The target is the C-terminal region of a TonB protein from Spirosoma fluviale, and the binder was a 122-residue nanobody. The site combined strand residues with neighbouring loops, offering a mix of hydrophobic and charged side chains.

Target sequence: MIYIAFSNPPQQMRKAFLTVVILVSWQLSQAQPKLDTKDTVGFRNKDGIEEVLPSYTGGRQKFFITLGKTLKYPDIPVKFAPSGQVIVSFFIETDGSMSVADTDLTPLSFKRKVPQEIQEQFRRDIVKEIHRTFAAMPPWTPATYGGKPVRVKMKMPLNMLLE

Starting nanobody: QVQLAESGGGLVQAGGSLRLSCAASGRTSGIRSMGWFRQAPGKERDFVAGIRLQYDIEYYADSVKGRFTITRDNYKNTLYLQMDSLKPEDTAVYYCKGGVYDSSTRKTYNVWGQGTLVTVSS

Predicted complex (target, then binder):
């Protein structure tokens, strides 16, 4: 689990920089994870290795640093900013590029006093920004399954923490 | 002692859809992965789609991405393959595979279903 945070300046009385803490609980927790033989997914393997997991140049730490540098938090007054998470489902394609499969915004929580128009604008803005970010990031080395490239779908929470 | 039973195969026209089911029974708590494979006449069995159940990591062969989707029902211990935009090249016997960990022997093993035929006519 890696936290990526942007420092919040002390001017939160009007607008402030929000810190996005990226908590990633994902099944690929290592840059080159060792495949556990107790969790076999292969289909024709006399050598015991049927799956090569996707990997990121520079490892998973580089992935999260790059994500944090690329993602821009939507403009919103700090008193209206939500808490909770956005859950991003994304593909790592057979060429290693990323594409967004789904964004689940239901874990976002706004204070009751926040106008609905502000909430809906933030939801639109964060979805657009997530798509832009994933499309702009450098590619992975793609996964293979039985020696053939495969598309992978994963989920990643983006935590919305206010400093 | 895990058994897998496929169903849902049949004849469909190109561009059509089918949903395959793979019901797992027996000592299913040891199942760690499930997947779909297919074998056309005279060809090797090819990977189609699969899932690592603990983390819900889904894998799709390039030939079926965007057309096929796996889902599962944990109450029924059933894996589904939704096949859309079917092509004649998808004609094959489709097999369900389970990767199973046996805690008593500390070993993994594979279990296969009997297969279900999918025929896509042009």
């Amino acid at each position: 689990m890696i936290y990526i945070a942007f420092s919040n300046p002390p001017q939160q009385m009007r607008k402030a920089f929000l810190t996005v803490v990226i908590l990633v609980s994902w099944q690929l927790s290592q840059a080159q994870p060792k495949l556990d033989t107790k969790d076999t997914v292969g289909f024709r393997n006399k050598d015991g290795i049927e799956e090569v997991l996707p990997s990121y140049t520079g490892g998973r730490q580089k992935f999260f640093i790059t994500l944090g540098k690329t993602l821009k938090y939507p403009d919103i007054p700090v008193k209206f900013a939500p808490s909770g998470q956005v859950i991003v489902s994304f593909f790592i394609e057979t060429d290693g590029s990323m594409s967004v499969a789904d964004t689940d915004l239901t874990p976002l929580s706004f204070k009751r006093k926040v106008p609905q128009e502000i909430q809906e604008q933030f939801r639109r803005d964060i979805v657009k920004e997530i798509h832009r970010t994933f499309a702009a990031m450098p590619p992975w080395t793609p996964a293979t399954y039985g020696g053939k490239p495969v598309r992978v779908k994963m989920k990643m929470p983006l935590n919305m923490l206010l400093e | 002692q895990v058994q897998l039973a496929e169903s849902g195969g049949g004849l469909v026209q190109a561009g059509g859809s089918l949903r395959l089911s793979c019901a797992a029974s027996g000592r299913t708590s040891g199942i760690r992965s499930m997947g779909w494979f297919r074998q056309a006449p005279g060809k090797e069995r090819d990977f189609v789609a699969g899932i690592r159940l603990q983390y819900d990591i889904e894998y799709y062969a390039d030939s079926v991405k965007g057309r096929f989707t796996i889902t599962r029902d944990n109450y029924k211990n059933t894996l589904y393959l939704q096949m859309d935009s079917l092509k004649p090249e998808d004609t094959a016997v489709y097999y369900c595979k389970g990767g199973v960990y046996d805690s008593s022997t500390r070993k993994t093993y594979n279990v296969w279903g009997q297969g279900t035929l999918v025929t896509v006519s042009s």

Numbering runs sequentially along each chain, not by an antibody scheme. Every structure and binding outcome here was predicted, not measured.

At the start, the binder's Glu58 and Tyr60 paired backbone to backbone with target Lys153 and Arg151. Between them, Tyr59 lay against target Val152 and hydrogen-bonded to Glu51, which also formed a salt bridge with the binder's Arg52. Framework Phe37 and Phe47 rested on target Tyr145, while CDR3 reached target Thr37, Lys38, Gly42 and Glu50.

## Variant 1: R52K/D56Y

Once R52K/D56Y was made, the predicted interaction with the target was undermined. In CDR2, Lys52 kept the salt bridge to target Glu51 and added packing on Phe43, while Tyr56 only grazed target Lys153, as aspartate had. Elsewhere, the binder's Phe47 came off target Phe43, Tyr101 left Lys38, and Lys97 lost its hydrogen bond to Gly42. Keeping the charge pair was evidently not enough.

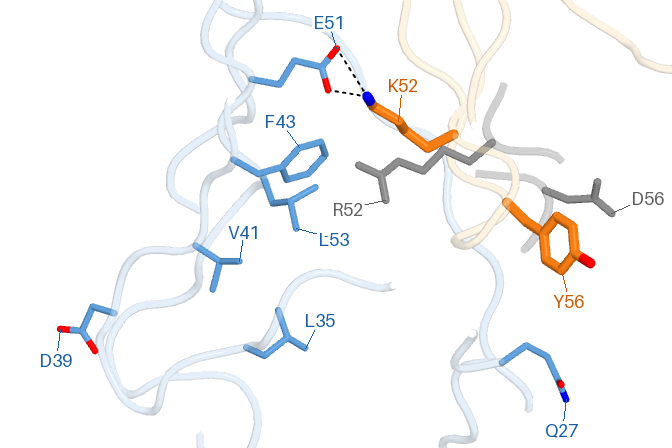
R52K/D56Y near target Phe43 and Glu51, with old side chains gray, new ones orange and target residues blue. Throughout, dashed lines are the polar contacts of just the one model drawn; the discussion ignores those that don't recur across predictions.

## Variant 2: R32Y/I57L/N110W

Against the target, R32Y/I57L/N110W was predicted to perform worse than the starting design. Each new side chain turned a glancing contact into packing: Tyr32 (CDR1) on target Leu35, Leu57 (CDR2) on Met154, and Trp110 (CDR3) on Gly42 and Arg44. However, the pose shifted, breaking hydrogen bonds from the binder's Asp62 and Lys65 to target Thr94, and from Lys97 to Gly42. Those losses may have outweighed the added packing.

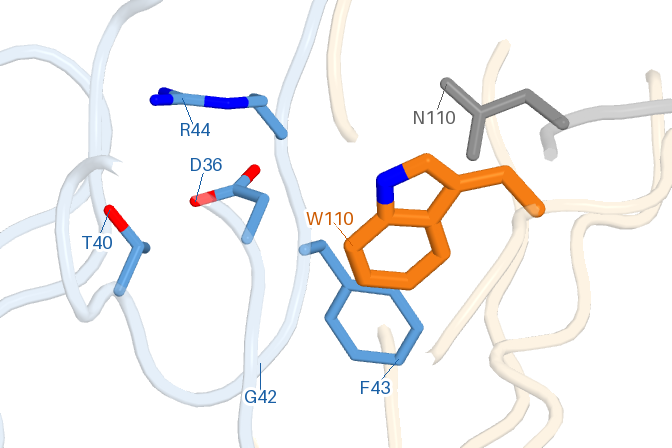
N110W beside target Gly42, Phe43 and Arg44.

## Variant 3: R52P/Y101L

Let's talk about R52P/Y101L. It hurt predicted binding badly, leaving no reliable pose. Binder Arg52 had paired with target Glu51, and Tyr101 in CDR3 had rested on target Lys38. Proline has no charge or backbone NH and may have distorted CDR2, though the leucine could also have contributed.

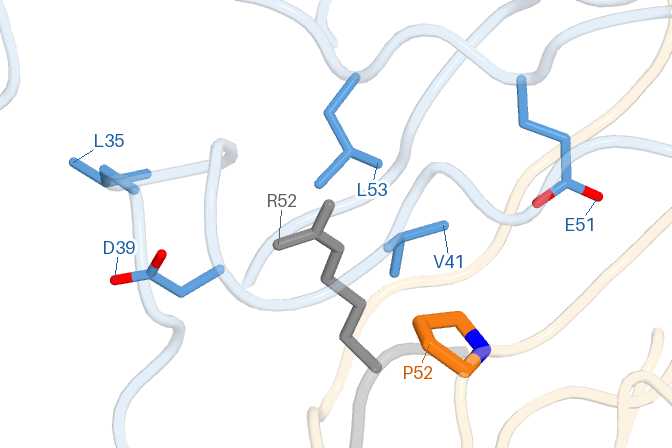
R52P near target Glu51 and Leu53.

## Variant 4: Y59N/Y101G

Our calculations indicated that Y59N/Y101G strongly disfavored complex formation, and no convincing complex emerged. Asparagine can hydrogen-bond, but probably could not both reach target Glu51 and cover Val152 as the binder's Tyr59 had. Glycine also removed the ring that lay against target Lys38, so the causes could not be separated.

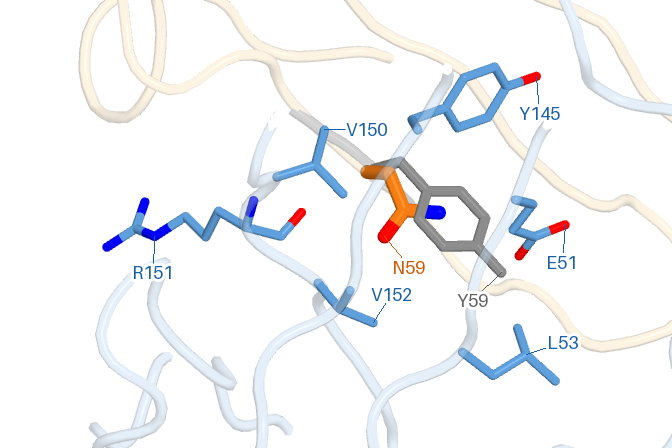
Y59N, laid onto the earlier pose, near target Glu51, Val150 and Val152.

## Variant 5: R52Y/G99R/Y101F

R52Y/G99R/Y101F is worth a look, because it left predicted binding about where it was. Binder Tyr52 gave up the salt bridge and only brushed target Gln32 and Val41. In CDR3, the previously unengaged position 99 now skimmed target Gly42 and Arg44, Phe101 made no lasting contact, and Lys97 lost its bond to Gly42. The contacts don't explain the tie, but the Arg52 salt bridge and Tyr101 packing were dispensable in this combination. The starting design stayed in place.

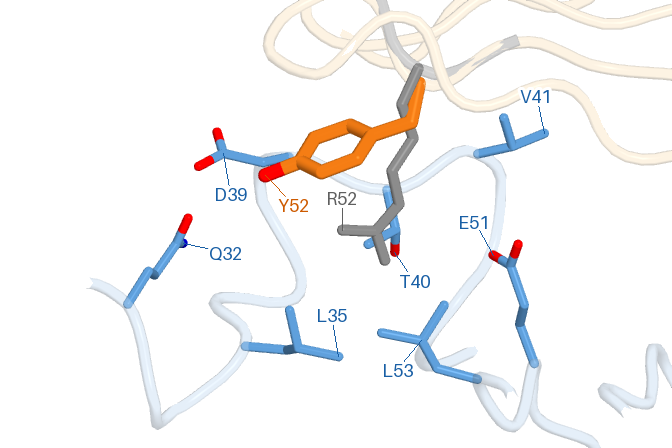
R52Y among target Gln32, Val41 and Glu51.

## Variant 6: E58F/Y59E/Y101L

With E58F/Y59E/Y101L, the modelled interaction was severely undermined and the binder could not be placed with confidence. Binder Glu58 had hydrogen-bonded to target Lys153 through its backbone, which phenylalanine could in principle still do. Glu59 looked more suspect, swapping a ring for a negative charge near target Glu51, although the Tyr101 ring was gone too.

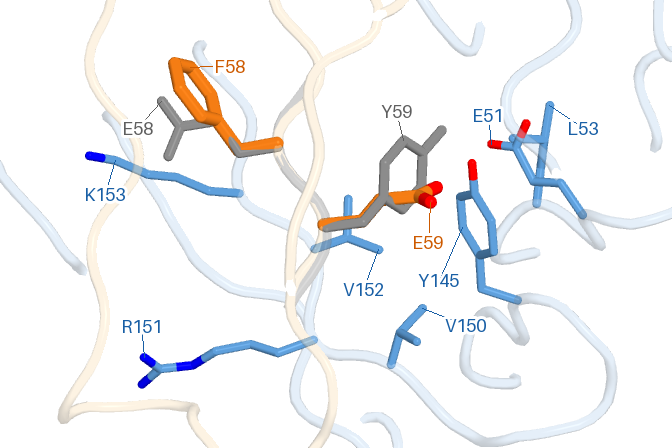
E58F/Y59E, laid onto the earlier pose, near target Glu51, Val152 and Lys153.

## Variant 7: D56L/Y59I

D56L/Y59I fared far worse in prediction than the best design so far, with no dependable pose. Binder Asp56 had scarcely met target Lys153, so suspicion fell on position 59. Isoleucine is hydrophobic but lacks tyrosine's flat face and hydroxyl, suggesting that greasiness alone did not suit the surface around target Val152.

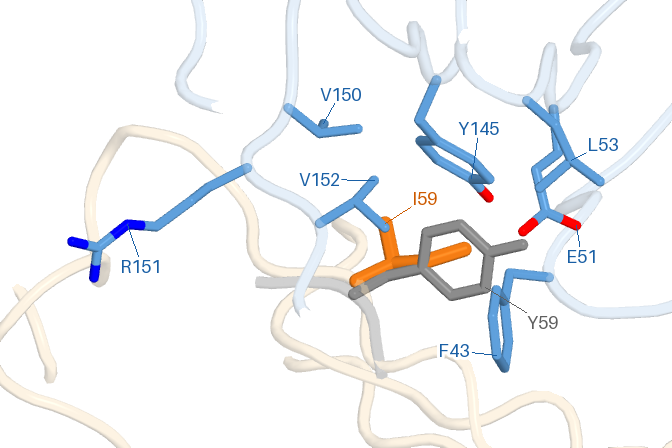
Y59I near target Glu51, Tyr145, Val150 and Val152.

## Variant 8: Y59E/K97T

Next came Y59E/K97T, which sharply hurt predicted binding and gave no trustworthy complex. Besides losing the binder's Tyr59 ring, it removed Lys97 in CDR3, which had hydrogen-bonded to the backbone of target Gly42 and formed a salt bridge with Glu50. Adding an acid while removing a base plausibly suited this acidic stretch poorly.

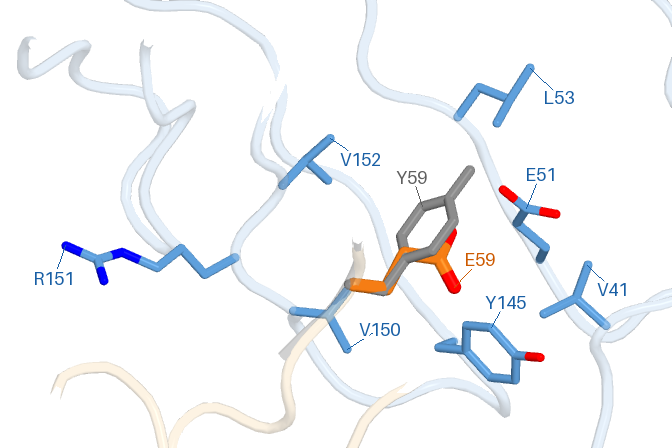
Y59E, laid onto the earlier pose, near target Glu51 and Val152.

## Variant 9: R52K/E58T/Y59E

The calculations indicated that R52K/E58T/Y59E heavily disfavored the complex, and the binder found no reliable position. Lys52 had still reached target Glu51 in variant 1, and Thr58 retained the backbone groups that had paired with target Lys153. That left glutamate in place of binder Tyr59 as the likeliest cause, though it was not isolated.

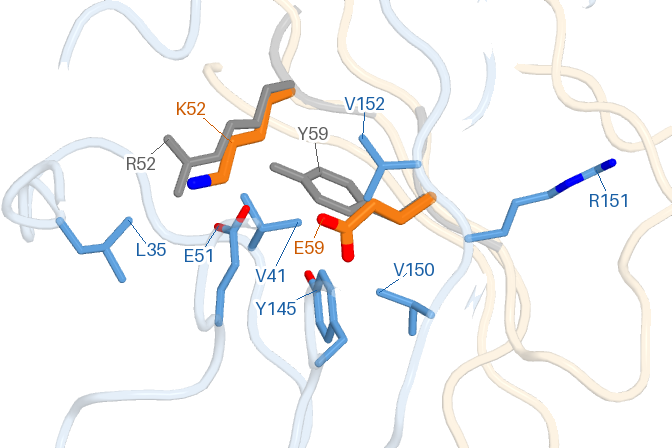
R52K and Y59E, laid onto the earlier pose, near target Glu51 and Val152.

## Variant 10: Y55E/D56V/I57T

Y55E/D56V/I57T merits a look, because it impaired predicted binding. In CDR2, Glu55 packed on target Ala31 where tyrosine had made no steady contact, while Val56 and Thr57 stayed at the fringe around target Lys153. Binder Ser33 gained a hydrogen bond to the backbone of target Val41, but Lys65 lost its bond to Thr94 and Tyr101 left Lys38. This was apparently a poor trade.

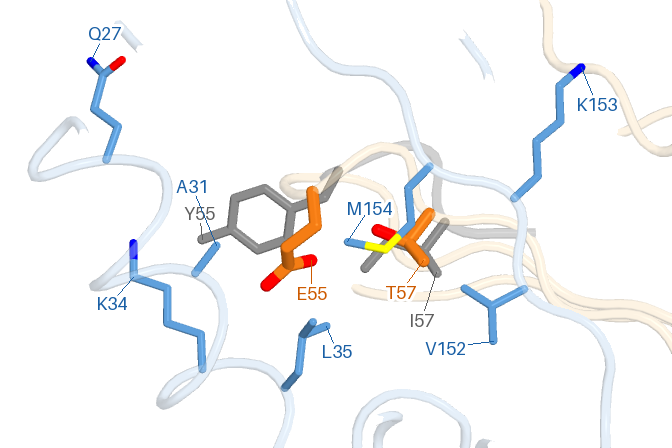
Y55E and I57T with target Ala31, Val152, Lys153 and Met154.

## Variant 11: K107E/T108N

Once K107E/T108N was made, the predicted interaction was strengthened, and this became the best design so far. In CDR3, position 107 had no steady contact before or after, while Asn108 gave up threonine's packing on target Thr37 and Lys38 and just reached Lys46. The pose shifted, and the binder's Phe47, Asp62 and Lys97 lost contacts with target Phe43, Thr94 and Gly42, respectively. The contacts don't account for the gain, though the charge reversal may have suited a loop carrying target Arg44 and Lys46.

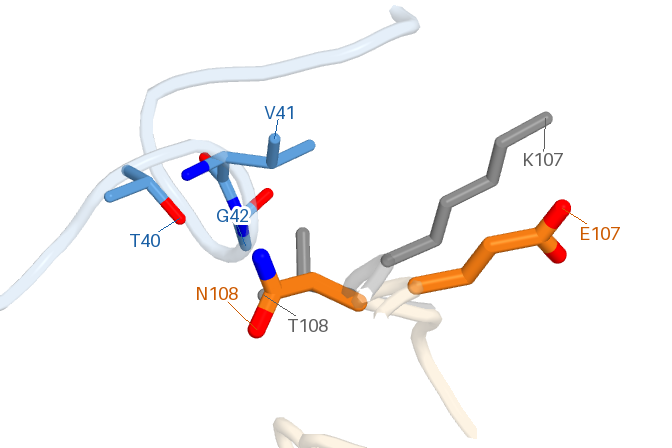
K107E/T108N, with the old binder laid onto the new pose, near target Thr40, Val41 and Gly42.

## Variant 12: Y55S/G99L/Y109R

Against the target, Y55S/G99L/Y109R was computed to outperform variant 11, and it was carried forward. Binder Ser55 dropped the packing that tyrosine had by then made on target Ala31. Leu99 lightly touched target Asn45, where glycine had grazed Phe43, and Arg109 also came within reach of Asn45. The pose moved again, letting binder Ser33 hydrogen-bond to target Glu51 and Tyr60 pack on Phe91. This reseating may explain the gain, despite bringing binder Lys65 near the like-charged target Arg151.

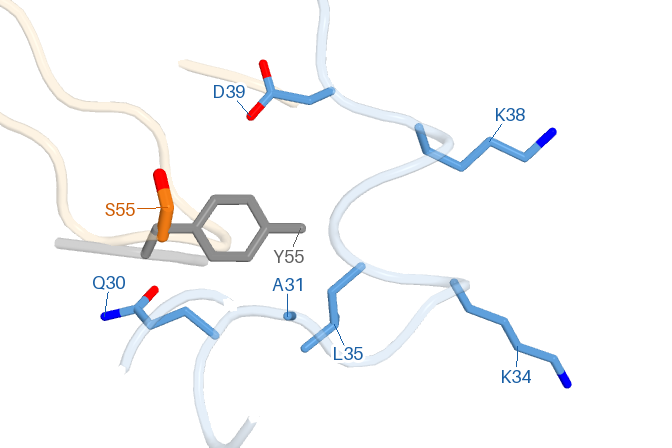
Y55S near target Ala31, Lys34 and Leu35.

## Variant 13: S33M/Y59D/L99G

Consider S33M/Y59D/L99G, which greatly hurt predicted binding compared with variant 12 and yielded no credible pose. Methionine removed the binder's Ser33 hydroxyl that bonded to target Glu51, and glycine removed a faint contact with Asn45. Binder Tyr59 had been lying on target Ala143, Val150 and Val152, a nonpolar patch probably ill suited to a short, charged aspartate.

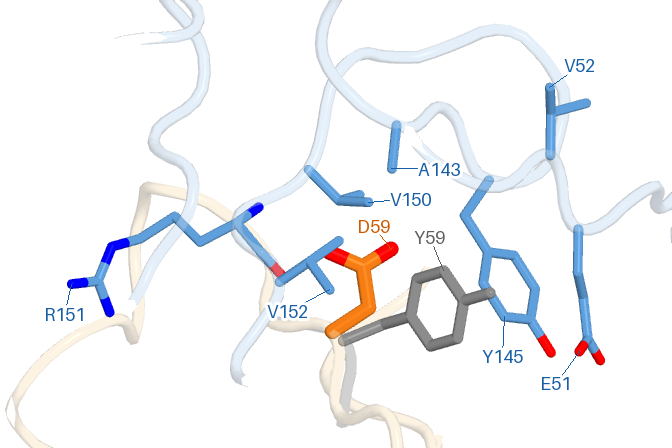
Y59D, laid onto the earlier pose, near target Ala143, Val150 and Val152.

## Variant 14: S33G/I57G/N110H

Our calculations indicated that S33G/I57G/N110H strongly disfavored binding, with no confident placement even though binder Tyr59 remained. The glycines removed Ser33's hydrogen bond to target Glu51 and Ile57's packing on Met154, and may have loosened CDR1 and CDR2. Binder Asn110 had only skirted target Asn45 and Asp47, so histidine's share was unclear.

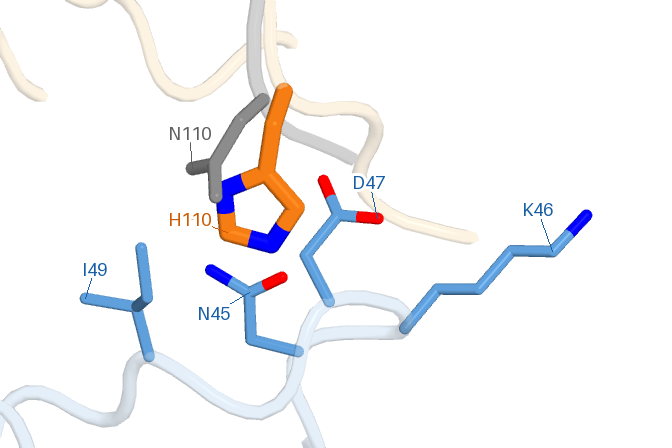
N110H, laid onto the earlier pose, near target Asn45, Asp47 and Ile49.

## Variant 15: S55Y/Y59N/L99I

S55Y/Y59N/L99I is worth a look, because it drastically impaired predicted binding and left the pose unresolved. Binder Ser55 had made no steady contact, tyrosine had been tolerated there earlier, and Leu99 had only brushed target Asn45. The likelier problem was small, polar Asn59 failing to cover target Ala143, Val150 and Val152.

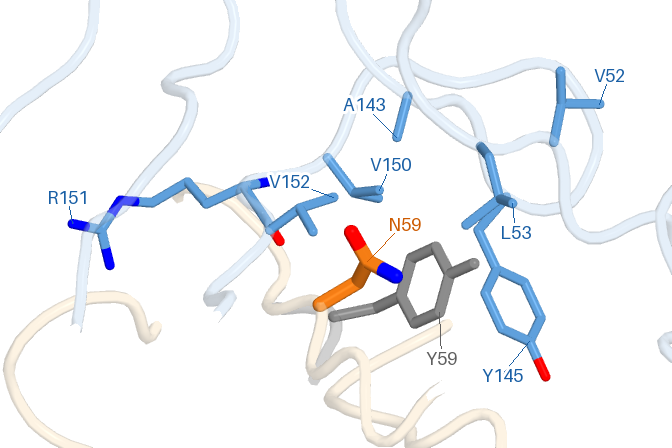
Y59N, laid onto the earlier pose, near target Ala143, Tyr145, Val150 and Val152.

## Variant 16: R32K/Q54I/S103E

With R32K/Q54I/S103E in place, the modelled interaction was strengthened, making this the best design so far. None of these positions, one in each CDR, had steady target contact before or after. Instead, binder Tyr59 gained packing on target Leu53, and framework Trp112 on Ile49. The effect was presumably indirect, perhaps through loop shape or charge, and no single mutation could be credited.

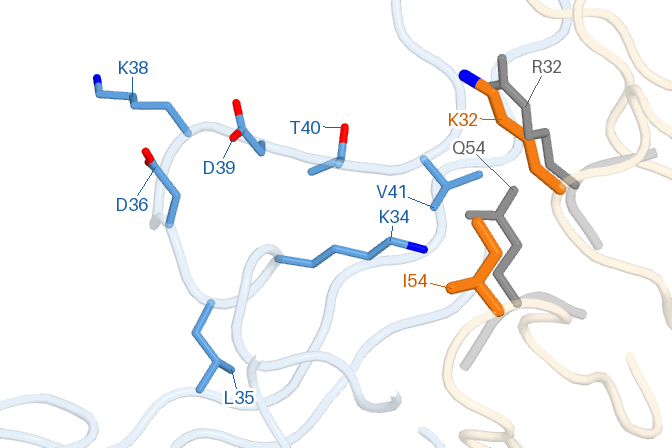
R32K and Q54I near target Leu35, Lys38 and Asp39.

## Variant 17: S55G/Y59V/N108W

S55G/Y59V/N108W was predicted to perform far worse than variant 16. Binder Val59 still packed on target Val150 and Val152 but no longer on Leu53, Ala143 or Tyr145, suggesting that it was too small for the patch. Gly55 and Trp108 lost light contacts with target Ala31 and the Gly42 to Asn45 loop, respectively. As the pose shifted, binder Ser33 and Arg52 lost hydrogen bonds to target Glu51, and Phe37 left Ile49. New contacts from Ser33 to target Gly42 and Phe47 to Phe43 apparently did not compensate.

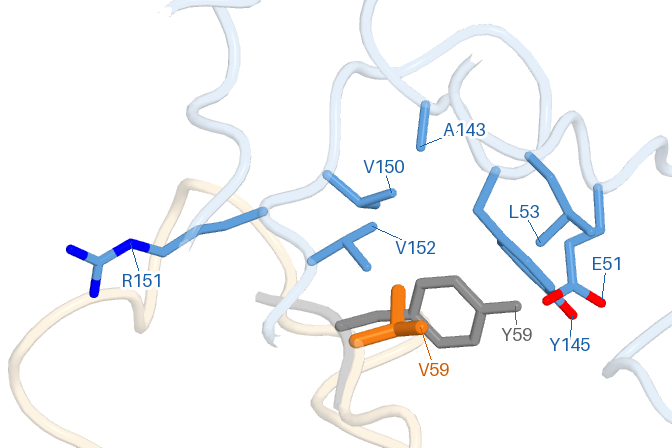
Y59V among target Leu53, Ala143, Tyr145, Val150 and Val152.

## Variant 18: S55A/E107A/N108T

Let's talk about S55A/E107A/N108T, which hurt predicted binding relative to variant 16. Binder Ala107 lost glutamate's packing on target Arg44, along with the complementary charge, and only grazed Lys46. Ala55 and Thr108 made light contacts, as their predecessors had. Binder Arg52 gained packing on target Glu51, but both it and Ser33 lost hydrogen bonds to that residue, and Tyr59 came off Tyr145. Peripheral changes seemed to have unsettled the centre.

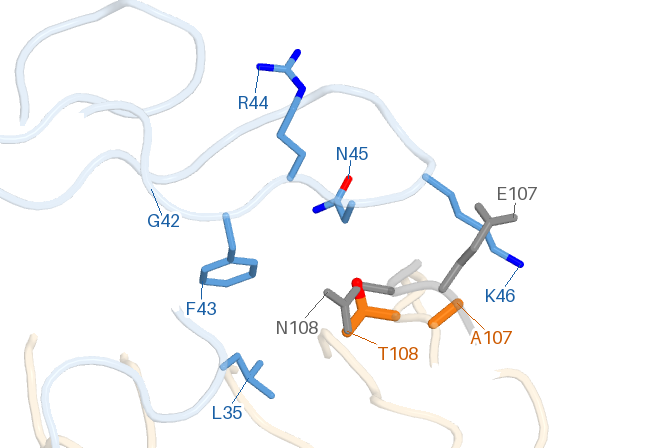
E107A/N108T near target Arg44, Asn45 and Lys46.

## What this target wants

The best design overall was variant 16, carrying R32K/Q54I/Y55S/G99L/S103E/K107E/T108N/Y109R. It had a confidently modelled interface and was predicted to bind far better than the start.

Final nanobody: QVQLAESGGGLVQAGGSLRLSCAASGRTSGIKSMGWFRQAPGKERDFVAGIRLISDIEYYADSVKGRFTITRDNYKNTLYLQMDSLKPEDTAVYYCKGLVYDESTRENRNVWGQGTLVTVSS

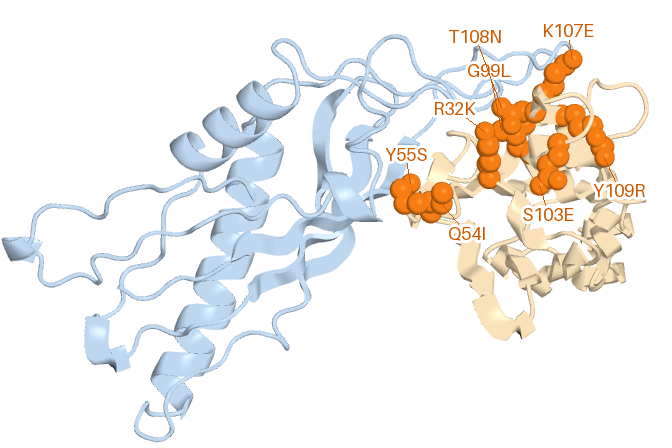
The final complex, with the target pale blue, the binder pale orange and side chains differing from the start as orange spheres.

Above all, the predictions favored tyrosine at binder position 59, covering target Leu53, Ala143, Tyr145, Val150 and Val152. Every variant replacing it fared far worse, although none changed it alone and no other aromatic was tried. Flanking it, binder Glu58 and Tyr60 paired with the target's backbone at Lys153 and Arg151. Hydrophobic side chains filled out the interface: binder Phe37, Phe47 and Trp112 around target Ile49, Tyr145 and Val150, Ile57 on Leu53 and Met154, and Tyr60 on Phe91.

The favored pose surrounded target Glu51 with hydrogen-bond donors and positive charge from binder Ser33, Arg52 and Lys97, although Arg52 had been replaceable in one early combination. At the edges, binder Asp46, Lys65 and Glu107 met the oppositely charged target Lys148, Glu93 and Arg44.

The predictions argued against small, aliphatic or acidic residues at binder position 59 and, less certainly, against proline at 52 or removing the Ser33, Ile57 and Lys97 side chains. They favored keeping that core and tuning loop positions around it, judging each change by the whole interface rather than by its own new contacts.